# Tuning a minibinder against a glyoxalase-related protein

The target is a glyoxalase-related protein domain-containing protein from Pseudomonadota: MNIHSIGEAKRRAAQLRKIAAEKGEPLPHGKALERVAREQGAHDWNTLRARLAKAEAPTPAPDFLALRRGSLVEGRYMNQPFTGRIVDVSAEGQTLRLSIHLDQAVDTVAFASFSNMRRRVSGTIGKDGQSAERTSNGIPHLMITRMNS

The starting design is a 94-residue minibinder: SNLSIEEIVKKLLELLKDDIEKDAKEGVKNFDEDDYEDVKKGEFDGLPGHVIERLLKIAKELGLSEKEAVKFMKEYSKAFKEEMLKQYEELKNQ

Predicted structure:
Amino acid sequence: MNIHSIGEAKRRAAQLRKIAAEKGEPLPHGKALERVAREQGAHDWNTLRARLAKAEAPTPAPDFLALRRGSLVEGRYMNQPFTGRIVDVSAEGQTLRLSIHLDQAVDTVAFASFSNMRRRVSGTIGKDGQSAERTSNGIPHLMITRMNS
Amino acid sequence: SNLSIEEIVKKLLELLKDDIEKDAKEGVKNFDEDDYEDVKKGEFDGLPGHVIERLLKIAKELGLSEKEAVKFMKEYSKAFKEEMLKQYEELKNQ
């Protein structure tokens, strides 16, 4: 299930209609939308549309300073995506010093002949989940992008 | 003037000995036994990202070839691991 917006649902319905037309079996727009609703586990299109409209509503920005030991997180380290668990937290004024045990090790370099694999990473983040330290390309060393606790 | 790659790297590591010790001290700060065992096995414990950036800057400033820079980073990583193991053992024995 990978539909998260009304626009995505309508694009899926158009895809179903294109497939049906190629088979010589025209699919009306309304019936295509009802099929998309059933694929997404909704009783009908009006139900799916309402669900998707609610999901598209803006959510408040997360407060990354609320992270605690045991929190499950997603982010990027040296611009490599990761998932992991907070294993240590220290408050430092308006920042948190974090230590994170990664679910899978990440390679922190893009060198063809050298690999630098890390399974535990650390960094200090502010309210936006980003470290002040940055690569030469301006990318934060550590970015927390999701709190999945 | 005709120093080998190995000699150049050895001299660099001697000059950076205090940096290696400082990096290792920060590295073991939150170690547990699972981390220690992983380092001992040589698995999943490369250099911290900020250390990599510092070493790449040094290599660029010194005009090291890619081959020389790779050797430098590999030897730095080895020394870093050895120092972390040493420092963790010292903490356990206190």

The site centers on a target loop with two chemical characters: Val109, Phe111 and Phe114 offer hydrophobic surface, while Asn116 and Met117 lead into a positively charged run of Arg118, Arg119 and, on the adjoining strand, Arg120. All structures and outcomes here are computed predictions, with nothing measured at the bench.

Each trial makes substitutions in the best binder so far, called the incumbent.

## Trial 1: p.Gly27Glu + p.Phe44Asp

Binder Gly27, in helix 1, has no stable target contact, while Phe44, in a loop, rests against target Ala105 and Arg119. The pair is predicted to strengthen binding, and both substitutions carry forward.

Glu27 forms a salt bridge with target Arg118, while Asp44 finds no lasting partner. Extra negative charge probably suits the arginines, though neither substitution can be credited alone.

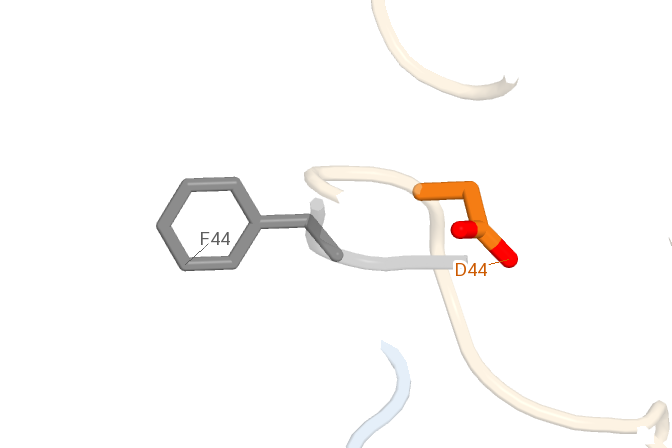
Close-up of p.Phe44Asp, with the old binder laid onto the new pose, the old side chain gray and the new orange; target residues, blue in other close-ups, are too distant to draw. Only one of the repeated predictions is pictured each time, with dashes for its possible hydrogen bonds; the text counts only contacts that most of the models share.

## Trial 2: p.Asp45Asn + p.Glu66Asp

In the binder loop, Asp45 lies against target Arg118 and Arg119 and hydrogen-bonds to the backbone of Arg119 and Arg120. Glu66, in helix 4, grazes target Phe111, Ala112 and Ser113. Predicted binding is essentially unchanged, so the incumbent stays.

Asn45 keeps those hydrogen bonds and adds a backbone pairing with target Met117. Asp66 makes no persistent contact, suggesting that the light touch of Glu66 matters little.

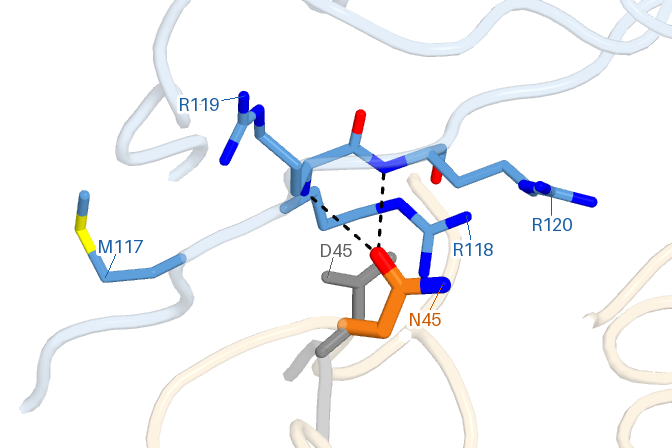
p.Asp45Asn beside target Met117 and Arg118 to Arg120.

## Trial 3: p.Asp45Asn

Alone, this substitution removes the charge from Asp45, which touches all three target arginines. Binding is predicted to hold level, and the incumbent remains.

Asn45 still bonds to the backbone of target Arg119 and Arg120, a job that a neutral amide can evidently do too.

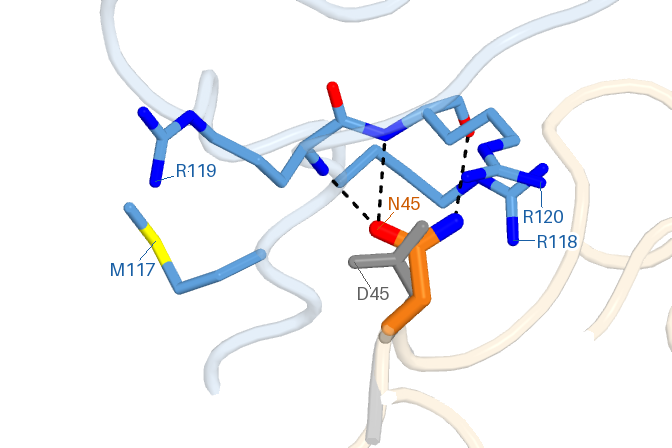
The single substitution p.Asp45Asn, with target Met117 through Arg120.

## Trial 4: p.Asp45Phe

An aromatic ring replaces the Asp45 carboxylate that bonds to the target backbone. The prediction again shows no real change, and Asp45 is kept.

Phe45 only brushes target Met117 and Arg120. However, binder Asn30 and Asp44 gain backbone hydrogen bonds to target Arg120 and Arg119, respectively, which may compensate.

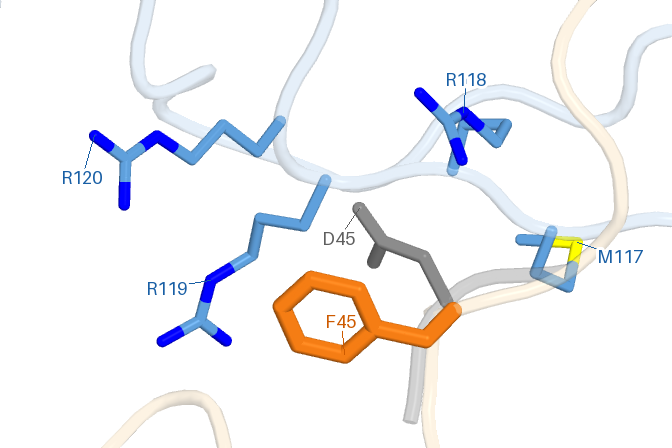
p.Asp45Phe near target Met117 through Arg120.

## Trial 5: p.Gly46Asn

Binder Gly46 uses its backbone to hydrogen-bond with target Met117 and Arg118. Asparagine here is predicted to weaken binding and is set aside.

The variant has no reliable pose from which to read contacts. Glycine allows close approaches and unusual backbone angles, and this loop may need either.

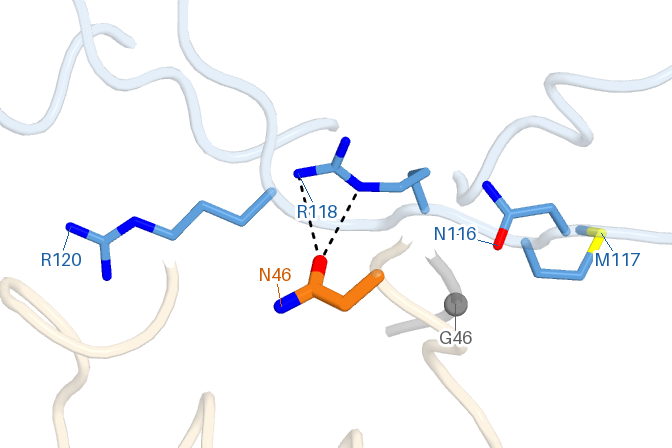
p.Gly46Asn with target Asn116, Met117, Arg118 and Arg120.

## Trial 6: p.Asp45Tyr + p.Leu47Lys

Two loop residues change: Asp45, beside the target arginines, and Leu47, whose backbone bonds to target Asn116. Together the substitutions are predicted to weaken binding, and neither is retained.

The binder's placement becomes uncertain. Since position 45 tolerates phenylalanine, lysine is the likelier cause, but this pair cannot settle that.

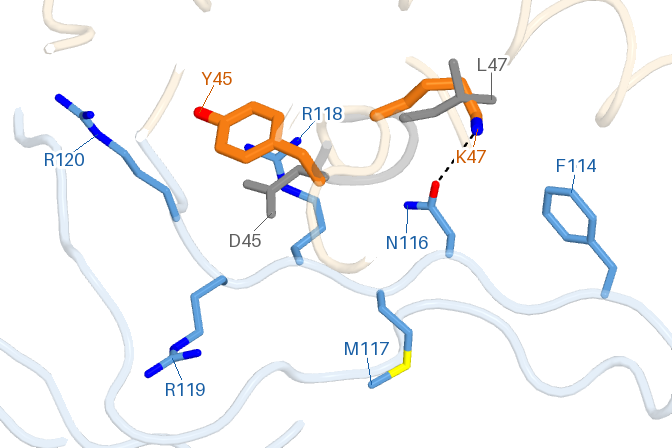
p.Asp45Tyr + p.Leu47Lys with target Phe114 and Asn116 through Arg120.

## Trial 7: p.Asp45Glu

Asp45 grows by one methylene group, keeping its charge next to the target arginines. Modelled binding stays about the same, leaving the incumbent in place.

Glu45 preserves the bonds to the target backbone and adds a salt bridge to Arg118. An extra contact need not mean a better design.

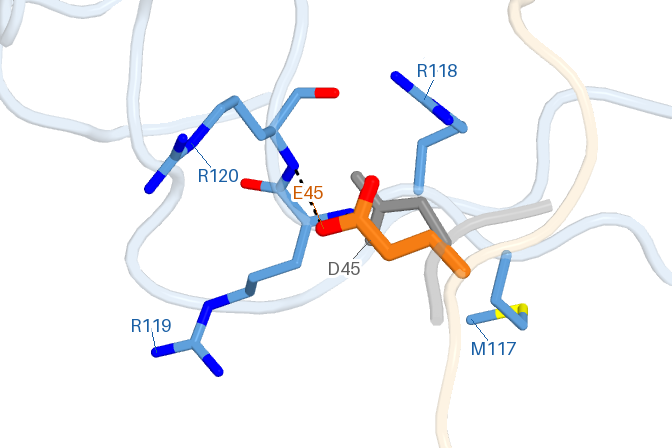
p.Asp45Glu alongside target Met117 through Arg120.

## Trial 8: p.Leu47Lys

Leu47, the backbone partner of target Asn116, now changes by itself. This is predicted to weaken binding greatly, so leucine stays.

No dependable pose emerges. Lysine could make the same backbone bond, so the cause is probably its side chain, which may disrupt hydrophobic packing or bring unwelcome positive charge to the site.

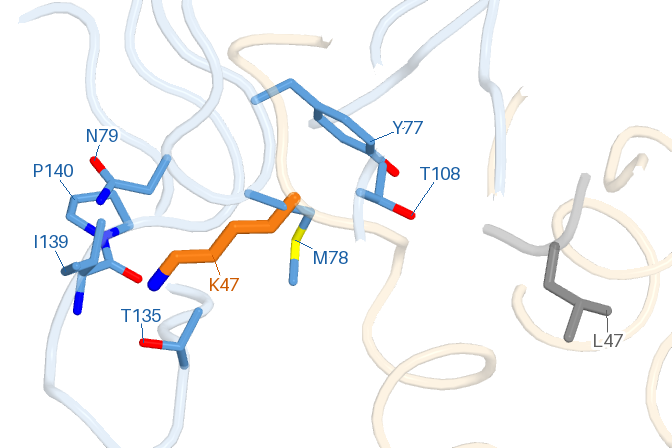
p.Leu47Lys laid onto the earlier design's pose, with target residues including Tyr77, Met78, Thr135 and Ile139.

## Trial 9: p.Gly49Pro

Near the start of binder helix 3, the backbone of Gly49 hydrogen-bonds to target Tyr77. Proline is predicted to strengthen binding and joins the incumbent.

Pro49 has no consistent contact at this stage, but the pose shifts. Binder Glu27 and Glu43 gain salt bridges to target Arg120 and Arg119, respectively, and binder Phe31 meets Arg120, while Asp45 gives up some arginine contacts. Proline may stiffen the helix entrance in a way that favors this arrangement.

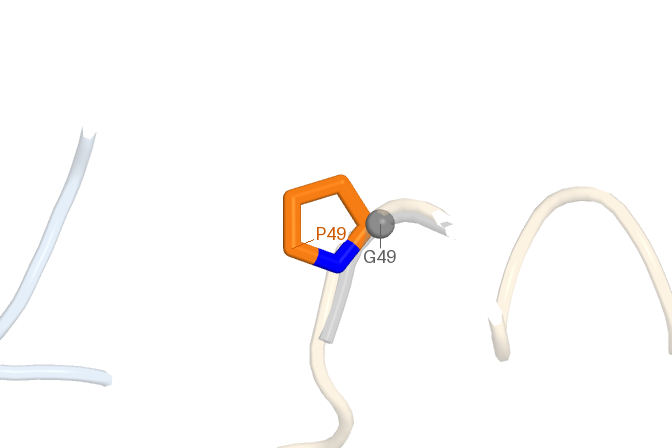
p.Gly49Pro, with the old binder laid onto the new pose and no target residue near enough to draw.

## Trial 10: p.Asp44Arg + p.Gly46Lys

Binder Asp44 now bonds to the backbone of target Arg119 and forms a salt bridge with Arg120. Gly46 still bonds to target Met117 and Arg118. The double substitution is predicted to weaken binding sharply and is dropped.

The binder cannot be placed with confidence. Repulsion from the arginines and the loss of glycine are both plausible causes.

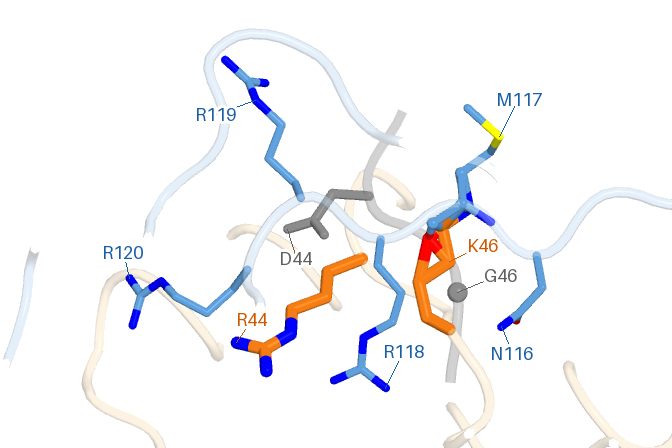
p.Asp44Arg + p.Gly46Lys with target Asn116 through Arg120.

## Trial 11: p.Val70Lys

Val70, in binder helix 4, sits against target Ser113. With lysine there, binding is predicted to weaken greatly, and the incumbent stands.

Lys70 hydrogen-bonds to the backbone of target Ala112, but binder Lys74 loses its bond to the Ser113 backbone. A long, charged side chain probably fits poorly beside the target's phenylalanines.

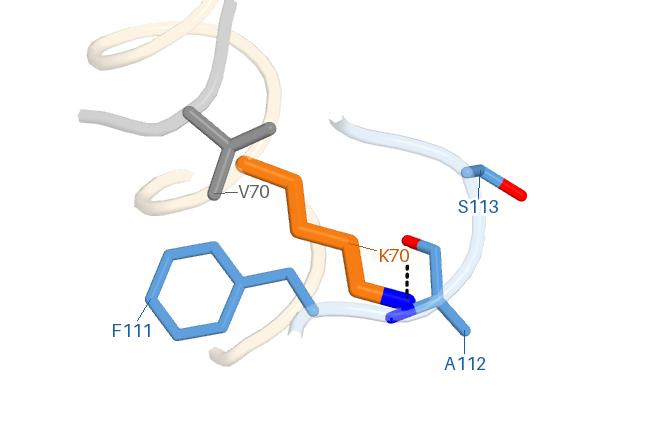
p.Val70Lys with target Phe111, Ala112 and Ser113.

## Trial 12: p.Asp38Trp

Asp38, in binder helix 2, forms a salt bridge with target Arg119. Tryptophan is predicted to strengthen binding by a wide margin, giving a new incumbent.

Trp38 lies against target His101 and Arg119. Binder Asp35 also engages His101, and binder Asn30 bonds to target Arg120, although Glu27 and Asp44 lose their salt bridges to that arginine. The broad indole ring likely offers packing worth more than the lost charge pairs.

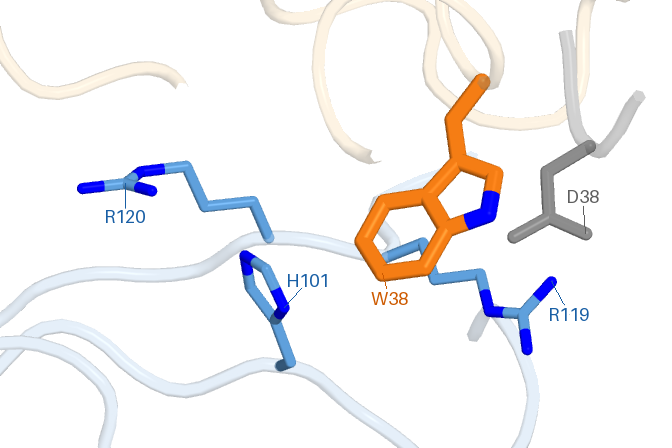
p.Asp38Trp with target His101, Arg119 and Arg120.

## Trial 13: p.Trp38Glu + p.Met73Glu

Binder Trp38 touches target His101 and Arg119, while Met73, in helix 4, nestles against target Phe111 and Phe114. The two glutamates are predicted to weaken binding severely, and neither carries forward.

There is no trustworthy pose. Both substitutions put charge where nonpolar surface was packing, which may explain the loss, but their shares are unresolved.

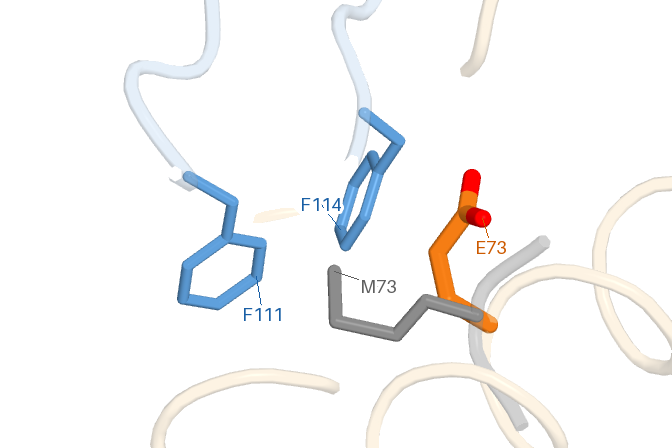
p.Met73Glu with target Phe111 and Phe114.

## Trial 14: p.Asp45Asn + p.Val70Ala

Binder Asp45 now touches target Asn116 and hydrogen-bonds to the Met117 backbone, and Val70 still meets target Ser113. Predicted binding is much weaker with this pair, so the incumbent holds.

Asn45 contacts the target arginines instead, and Ala70 still reaches Ser113, so the contacts offer no clear explanation. Earlier tolerance of asparagine points toward the loss of valine's bulk, though that tolerance predates the shift in pose.

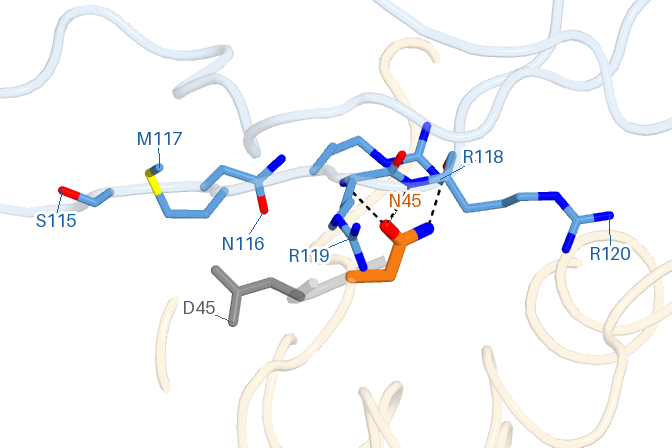
p.Asp45Asn with target Ser115 through Arg120.

## Trial 15: p.Trp38Glu

Only Trp38 changes, giving up the ring that rests on target His101 and Arg119. The substitution is predicted to weaken binding greatly, and tryptophan is kept.

Glu38 touches both residues, with a hydrogen bond to His101 and a salt bridge to Arg119, but binder Asp35 loses its hold on His101. As with aspartate, complementary charge seems a poor replacement for aromatic surface here.

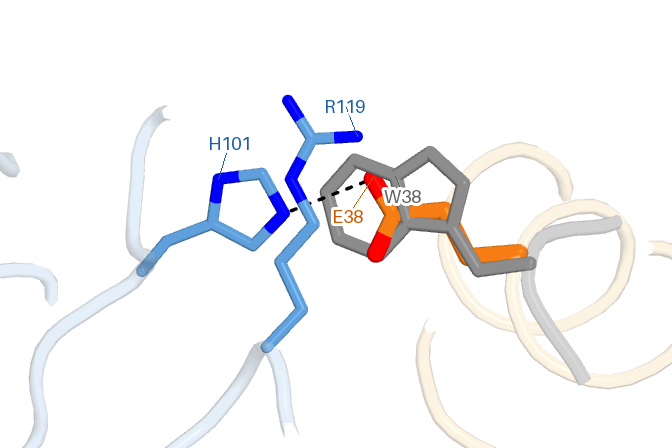
p.Trp38Glu with target His101 and Arg119, the old binder laid onto the new pose.

## Trial 16: p.Glu43Leu

Glu43, in the binder loop, forms a salt bridge with target Arg119. Leucine is predicted to weaken binding steeply and is not adopted.

Leu43 finds no stable partner, and the backbone pairing of binder Asp45 with target Met117 disappears. The salt bridge may help hold the whole loop in position.

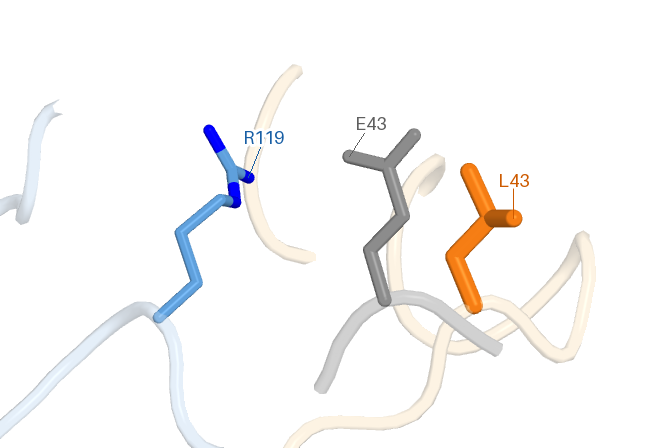
p.Glu43Leu with target Arg119.

## The final design

The best design carries p.Gly27Glu + p.Asp38Trp + p.Phe44Asp + p.Gly49Pro and is predicted to bind far more strongly than the start.

Its sequence is: SNLSIEEIVKKLLELLKDDIEKDAKEEVKNFDEDDYEWVKKGEDDGLPPHVIERLLKIAKELGLSEKEAVKFMKEYSKAFKEEMLKQYEELKNQ

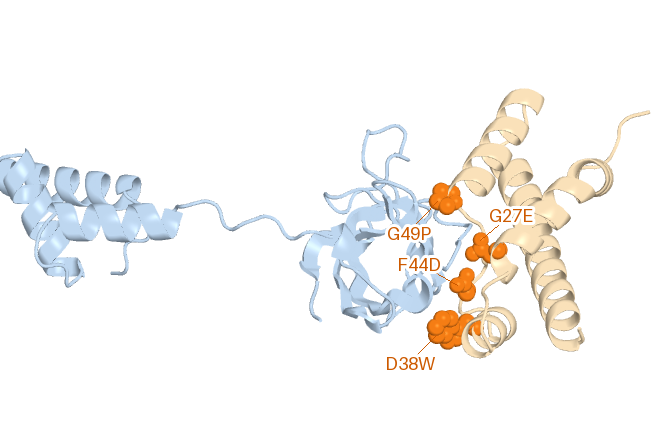
The final complex, with the target pale blue, the binder pale orange and side chains that differ from the start as orange spheres.

## What this target wants from a binder

Around the target's arginines, the predictions favor acidic binder residues: Glu27 and Asp44 pair with Arg118, Glu43 with Arg119, and Asp35 with Arg120. Of these, only Glu43 is tested alone. At binder position 38, facing target His101 and Arg119, tryptophan is strongly preferred over either acid.

Along the binder's central loop, they favor keeping Gly46 and Leu47, followed by Pro49, which in the final complex contacts target Tyr77, Met78 and His141. Position 45 accepts asparagine, glutamate or phenylalanine without gain, at least in the earlier pose.

Against target Phe111 through Phe114, the favored design keeps hydrophobic Leu56, Val70 and Met73. The predictions argue against lysine at binder position 47 or 70, positive charges at 44 and 46 together, and trading the packing of Trp38 for a salt bridge.